Engineer: The target is a BsuPI-related putative proteinase inhibitor from Bacillaceae, possibly a single domain of it: MKNLRPSLILNESDDENLIFTYEIKNEGSEIAILHFNTSQLYEFEISSRELGRVYRYSDGKFFLQVLKEIRILPGESLSFDIKLPSLSKGEYTFTIWLVAQEGNQFVQSQRFNVQ

The starting binder is a nanobody of 124 residues: QVQLQESGGGLVQAGGSLKLSCTASGLTVSNNAMGWFRQIARKKREFVASISGGPIELNYLDSVKGRFIISRDDAKNTLYLQMNSLKPEDTAVYYCAAALTRYGMVTEENAAYWGQGTQVTVSS

Structure prediction before any mutation:
């Protein structure tokens, strides 16, 4: 997908929850089309050096059996606000990607701390 | 007051086509996730297709993908379902639905408004 730019920003809410904003912006001049085999749009994992992978978004979830198409117009963004699960104090890495038919794409990864 | 009014149902031979319309008042079809559901006799109402505001998200039940096309006309505030290659198992009452959210798929759980339904009967 030419001209789709992924980004990942960590925000903190007023109640001390950590929220990542994952965005796919169409910076091109043509409509971008993404296809999905279920209602799942993204996957993310949280890991630490000490424990390895400690969380996977899809674990224990059920997704609807629908065929999905998302059209992102020029200048438009596909965006997700992701509230993190409760985690022990420490350093972690958040990794996220889209699970589109075109392949798992737009990988973003960011280290963060839990106080 | 929100109202959704379906039209375009009827009797058609297997292999034929119908186009359903859903005219909305009290909401804007481009600002709400919209969808079609159907109820086959003595079964739960099932999802058929949905379309949302931007980014535009289209969702189709597997068994209708490629045969049914959801669309909307923002100027007429109307949602459509073009149904091609109809089969007897498509016989159902078809309902238009709207969610309060602009984004995502309309589901039985998040639908806030429903039409009265229009009968589609596909004869073999």

Where do they meet?

Analyst: All structures and binding effects here are computed, not measured. Numbering runs sequentially along each chain, with no antibody scheme. The target site comprises strand residues V66 to I72 and E76 to L78, plus loop residues L41, L64 and Q65.

The binder's CDR2 and adjoining framework lie along a target strand, with binder I56, L58 and Y60 forming backbone hydrogen bonds to target R71, E69 and L67, respectively. Between them, binder E57 and N59 engage target K68. Binder P55 rests on target E76 and L78, binder F47 on target V66, and binder K65 on target L67. From CDR3, M105 reaches target L64 and V66.

Engineer: The starting design is the current lead, and all substitutions are in the binder. Does binding survive G54E intact?

Analyst: No, it is predicted to weaken greatly. G54, in CDR2, only grazes target E76, and with glutamate there is no reliable model of the complex. Placing one acid near another may cause repulsion, or the loop may need glycine's flexibility. G54 stays.

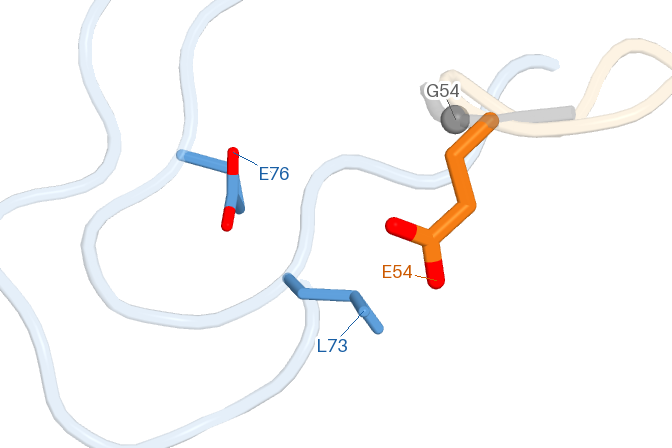
G54E beside target L73 and E76, with the old side chain in gray, the new one in orange and target residues in blue. The close-ups each come from a single predicted structure, whose polar contacts are dashed; the text goes by what most predictions agree on, which may be fewer bonds.

Engineer: True or false: with S52G and M105L, the binder no longer binds as well as the current lead.

Analyst: True, predicted binding is far poorer. S52 in CDR2 has no stable contact, while M105 in CDR3 lies against target L64 and V66. The variant cannot be placed with confidence. Glycine might loosen CDR2, or branched leucine might fit less well than flexible methionine, but the effects cannot be separated. Neither is kept.

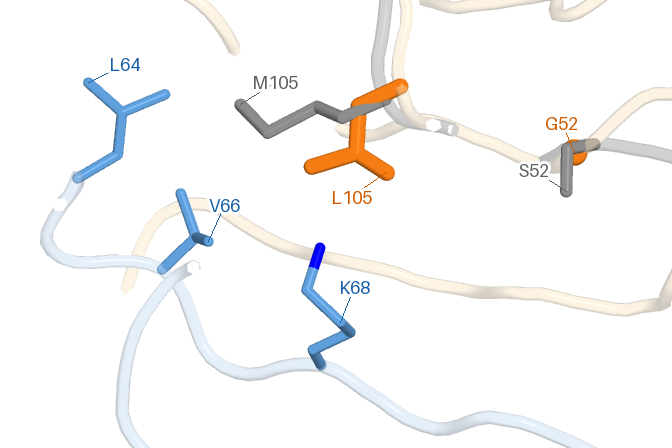
S52G and M105L overlaid on the earlier design's pose, with target L64, V66 and K68.

Engineer: Do I56A and L58V together tend to improve or spoil binding?

Analyst: They are predicted to spoil it badly. These CDR2 residues make backbone hydrogen bonds to target R71 and E69, and binder L58 also leans on that glutamate. With both shortened, no dependable binding arrangement emerges. Side chains can influence backbone pairing by shaping the local chain, which may matter at either position. The current lead stands.

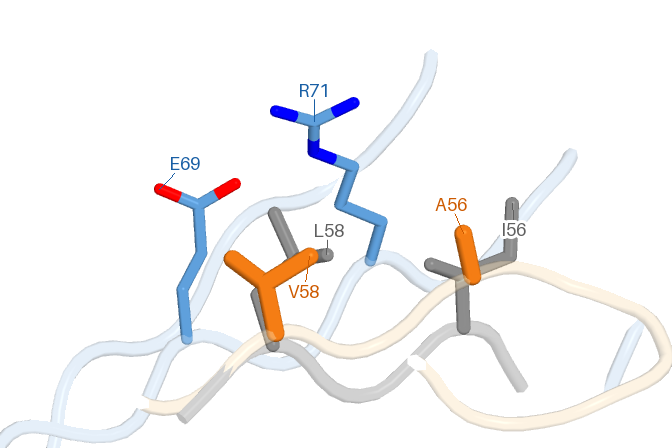
I56A and L58V overlaid on the earlier design's pose, with target E69 and R71.

Engineer: Does binding survive I56G alone?

Analyst: No, it weakens sharply in the prediction, so I56 stays. Its backbone bond to target R71 needs no side-chain atoms, yet the glycine variant has no convincing bound position. Isoleucine branches at its beta carbon and favors an extended backbone, so flexible glycine plausibly leaves this segment less ready to pair.

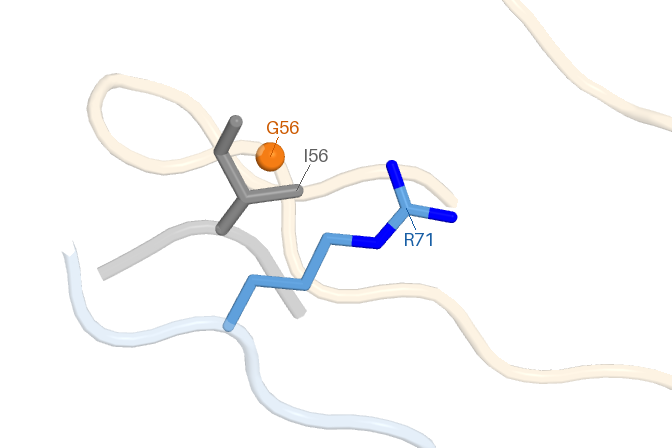
I56G overlaid on the earlier design's pose, with target R71.

Engineer: True or false: P55Q leaves the binder binding less well than the current lead.

Analyst: True, and by a large predicted margin. P55 in CDR2 sits against target E76 and L78, whereas the glutamine variant gives no trustworthy complex. Proline offers a compact nonpolar ring and a constrained backbone, and a flexible polar residue probably replaces neither. P55 stays.

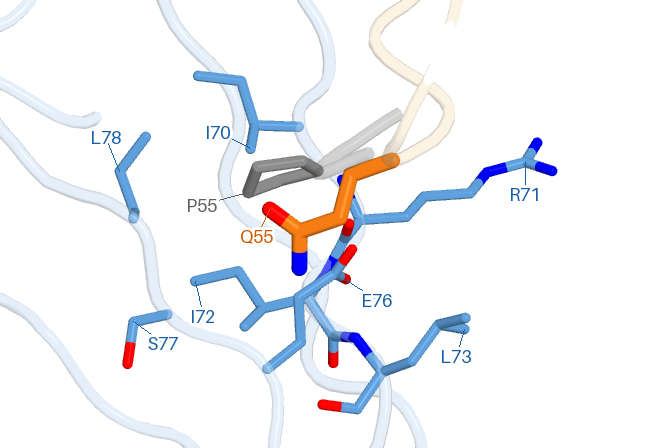
P55Q overlaid on the earlier design's pose, with target I70 to L73 and E76 to L78.

Engineer: Does L58K tend to improve or spoil binding?

Analyst: It is expected to spoil it severely and is dropped. Binder L58 both pairs with the backbone of target E69 and packs against that residue. Lysine might seem a natural partner for glutamate, but no reliable placement results. Leucine's nonpolar bulk may matter more than charge pairing, and nearby target R71 could repel lysine.

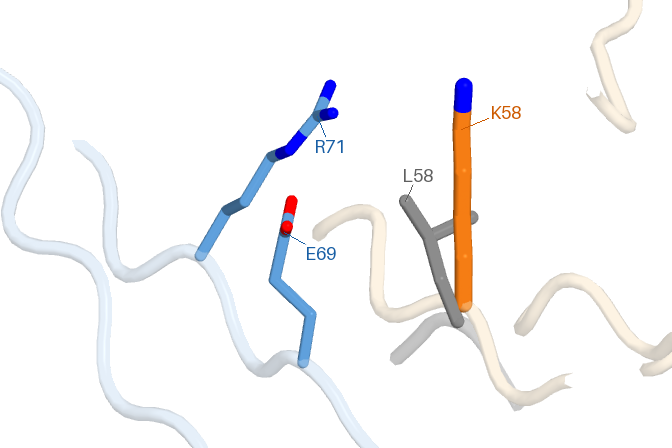
L58K overlaid on the earlier design's pose, with target E69 and R71.

Engineer: Does binding survive L100K intact?

Analyst: Yes, predicted binding is about the same. Neither leucine nor lysine at this CDR3 position makes a lasting target contact, which probably explains why the charge is tolerated. With no gain, the current lead keeps L100.

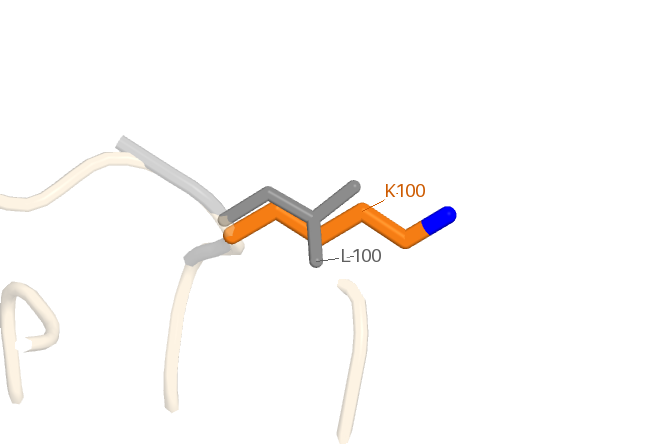
L100K, with no target residue close enough to be drawn.

Engineer: True or false: with I56Y, binding falls below that of the current lead.

Analyst: True, computed binding falls far below. The binder loses its well-defined position, including the backbone bond from I56 to target R71. Tyrosine is generally comfortable in strands, so strand preference alone is not enough. Taken with I56G, this suggests a need for a compact, branched side chain. I56 stays.

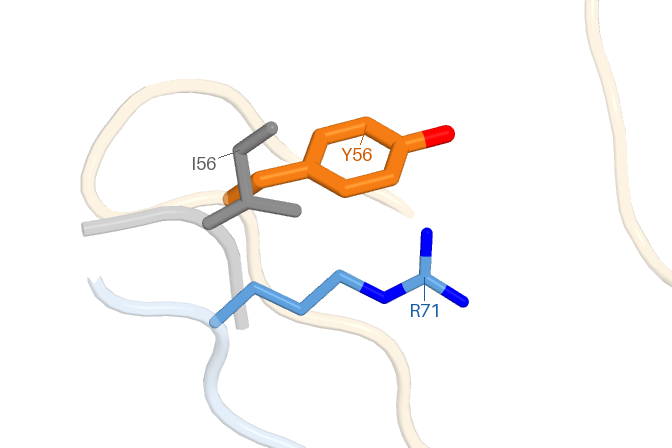
I56Y beside target R71.

Engineer: Does the pair I56V and N59T tend to improve or spoil binding?

Analyst: It improves predicted binding, and this variant becomes the current lead. Both CDR2 positions keep their contacts: V56 bonds to the backbone of target R71, while T59, like asparagine, packs against target V66 and K68 and hydrogen bonds to the latter. Elsewhere, binder P55 gains contact with target S77 and framework D62 with target Q65, while binder M105 loses target V66.

Valine and threonine are both small and beta-branched, so they may help this stretch settle along the target strand. Neither can be credited alone.

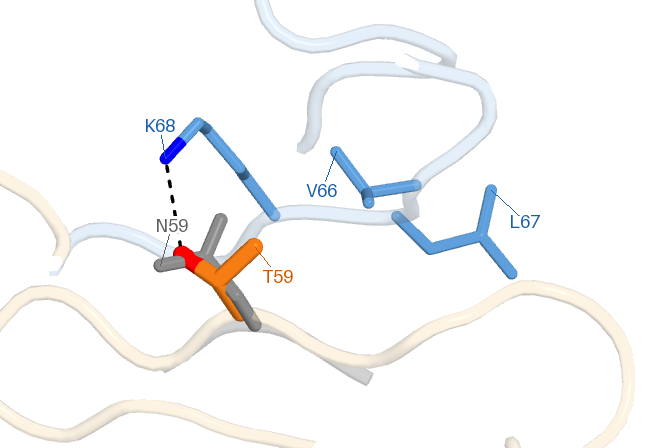
N59T beside target V66, L67 and K68.

Engineer: With those two carried forward, does binding survive G54S and L58I intact?

Analyst: No, it is predicted to weaken, although the complex still forms in the model. In CDR2, S54 brushes target E76 just as glycine does. Binder I58 keeps the backbone bond to target E69 but loses leucine's packing against it. That loss could explain the decline, though serine may also disturb the loop. Neither is kept.

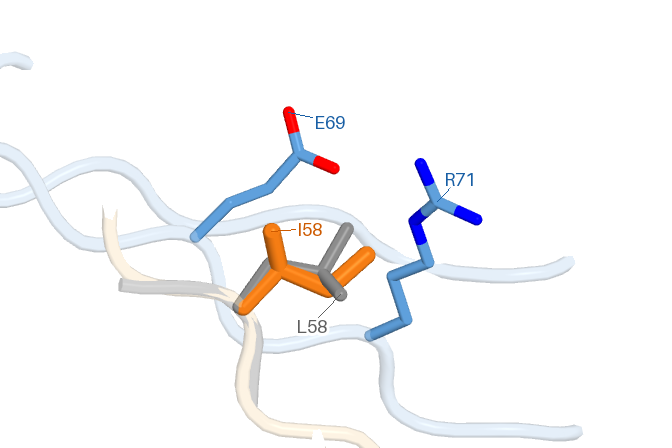
L58I beside target E69 and R71.

Engineer: True or false: with P55L, the binder no longer matches the current lead.

Analyst: True, it is predicted to bind much less well. Binder P55 now nestles against target I72, E76, S77 and L78, and leucine yields no credible bound arrangement. Nonpolar character is apparently insufficient, which points to proline's shape or rigidity. P55 stays.

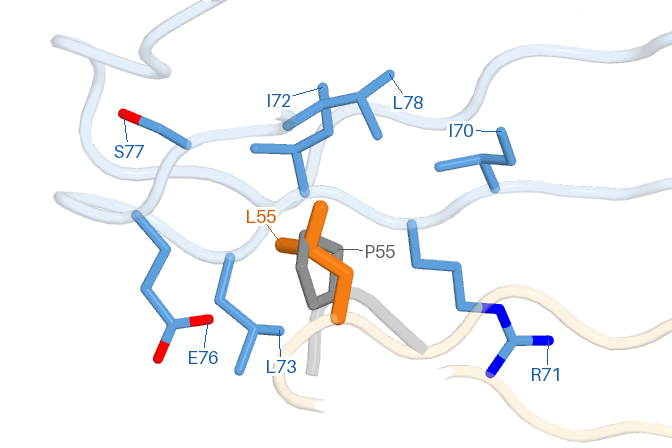
P55L beside target I70 to L73 and E76 to L78.

Engineer: Does G53S tend to improve or spoil binding?

Analyst: It improves it in the prediction and joins V56 and T59 in the current lead. Neither glycine nor serine at this CDR2 position touches the target consistently, but binder P55 gains contact with target I70. The benefit therefore looks indirect: serine may restrict the loop in a way that seats the proline better.

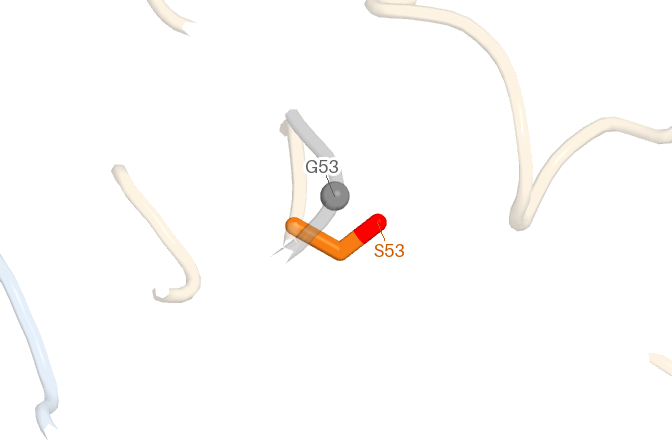
G53S, with no target residue close enough to be drawn.

Engineer: Does binding survive P55K and E57G intact?

Analyst: No, modelled binding weakens drastically, and both are dropped. Binder P55 contacts target I70, I72 and E76 to L78, while binder E57 packs against target K68 and I70 and forms a salt bridge with that lysine. The variant has no settled position. It gives up both a rigid ring and a charge pair in CDR2, and either loss could be responsible.

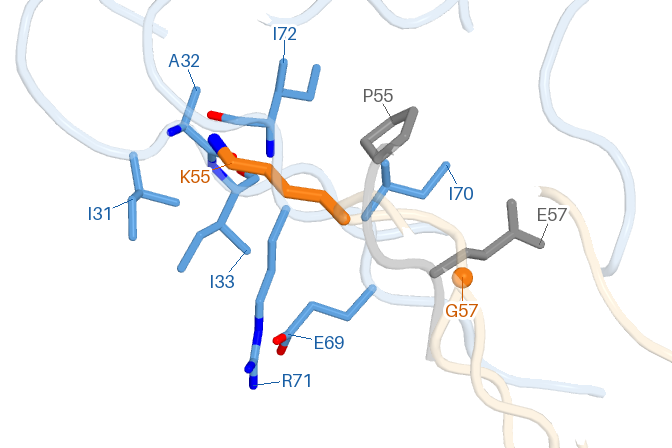
P55K and E57G overlaid on the earlier design's pose, with target I31 to I33 and E69 to I72.

Engineer: True or false: with V56W and E57Y, the binder binds less well than the current lead.

Analyst: True, far less well by prediction. Binder V56 supplies the backbone bond to target R71, and binder E57 the salt bridge to target K68. With two aromatics, no reliable complex appears. Tryptophan may be too bulky, echoing I56Y, and tyrosine lacks glutamate's charge, but this step isolates neither effect. The current lead stands.

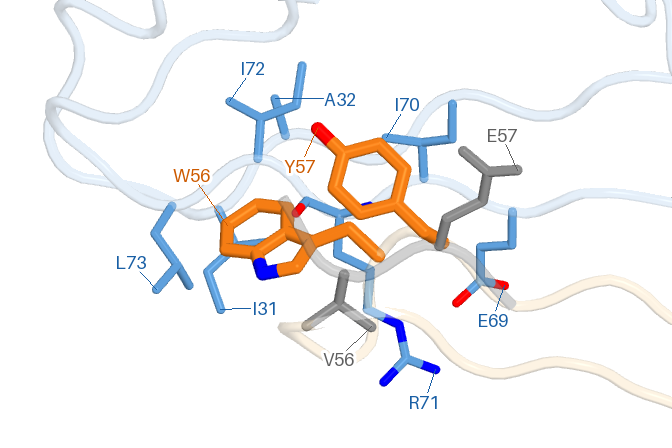
V56W and E57Y overlaid on the earlier design's pose, with target I31, A32 and E69 to L73.

Engineer: Does P55G tend to improve or spoil binding?

Analyst: It spoils predicted binding severely. Glycine removes the ring that lies across target I70, I72 and E76 to L78, and the binder's placement becomes uncertain. Glutamine, leucine and glycine each fare badly as single substitutions, suggesting that proline's particular geometry matters. P55 stays.

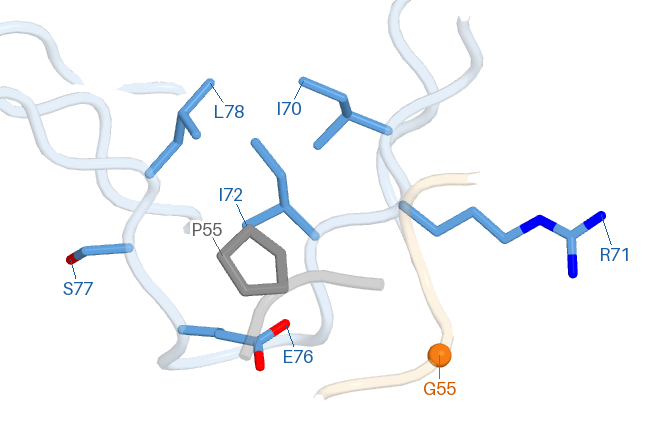
P55G overlaid on the earlier design's pose, with target I70 to I72 and E76 to L78.

Engineer: Does binding survive T59N and M105D intact?

Analyst: No, a large loss is predicted, and neither is kept. Binder T59 engages target V66 and K68, and binder M105 touches target L64, but the variant's contacts cannot be assigned reliably. Asparagine makes the same contacts as threonine in the starting design, so suspicion falls on placing charged aspartate beside a nonpolar leucine. Still, the reversion may contribute.

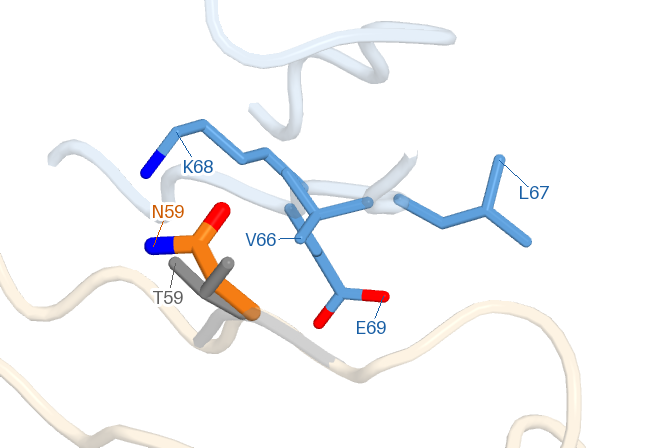
T59N overlaid on the earlier design's pose, with target V66 to E69.

Engineer: True or false: with G54R and M105W, binding falls short of the current lead.

Analyst: True, predicted binding falls far short. In CDR3, W105 reaches target S39, L64, V66 and K68, where methionine touches only L64. But binder R54 lacks glycine's light contact with target E76 and S77, binder P55 loses its packing on both, and binder E57 stops packing against target K68. Either large residue may displace CDR2, and the broader CDR3 contact does not appear to compensate. Both are dropped.

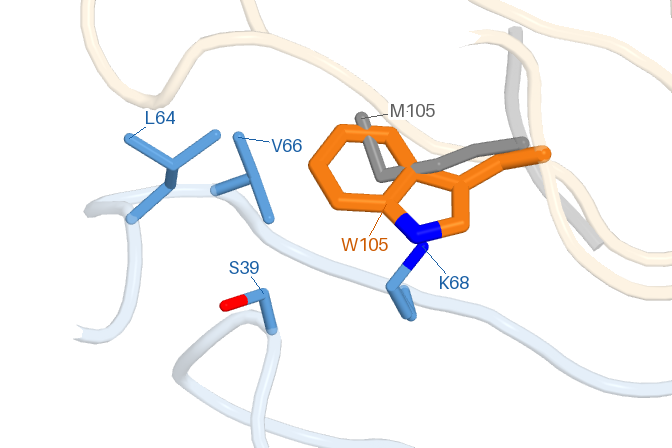
M105W beside target S39, L64, V66 and K68.

Engineer: Which design comes out best overall?

Analyst: The one carrying G53S, I56V and N59T. It is predicted to bind far better than the start, with a confidently modelled interface: QVQLQESGGGLVQAGGSLKLSCTASGLTVSNNAMGWFRQIARKKREFVASISSGPVELTYLDSVKGRFIISRDDAKNTLYLQMNSLKPEDTAVYYCAAALTRYGMVTEENAAYWGQGTQVTVSS

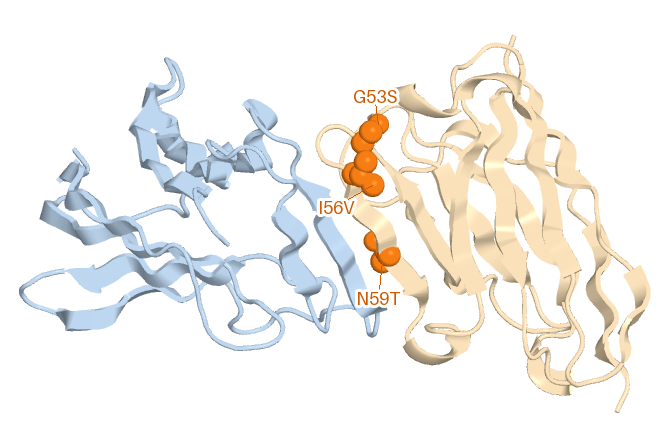
The whole final complex, with the target in pale blue, the binder in pale orange and the side chains from G53S, I56V and N59T as orange spheres.

Engineer: What does this target want from a binder?

Analyst: The predictions favor an extended segment paired with the target strand, with binder V56, L58, Y60 and D62 making backbone bonds to target R71, E69, L67 and Q65. Along the binder, they favor proline at 55 against target I70, I72 and E76 to L78, a compact beta-branched residue at 56, and leucine at 58 against target E69. The best design also has glutamate at 57 to pair with target K68 and threonine at 59 against target V66 and K68, though neither position is varied alone. Binder S53 seems to help indirectly, while binder F47, K65 and M105 cover the nonpolar target residues V66, L67 and L64.

The predictions argue against replacing binder P55, or introducing glutamate at 54, glycine or tyrosine at 56, or lysine at 58. Paired substitutions suggest, less firmly, avoiding other side chains at 54 and keeping methionine at 105. Extra contact elsewhere is not favored when it comes with a poorer fit of CDR2.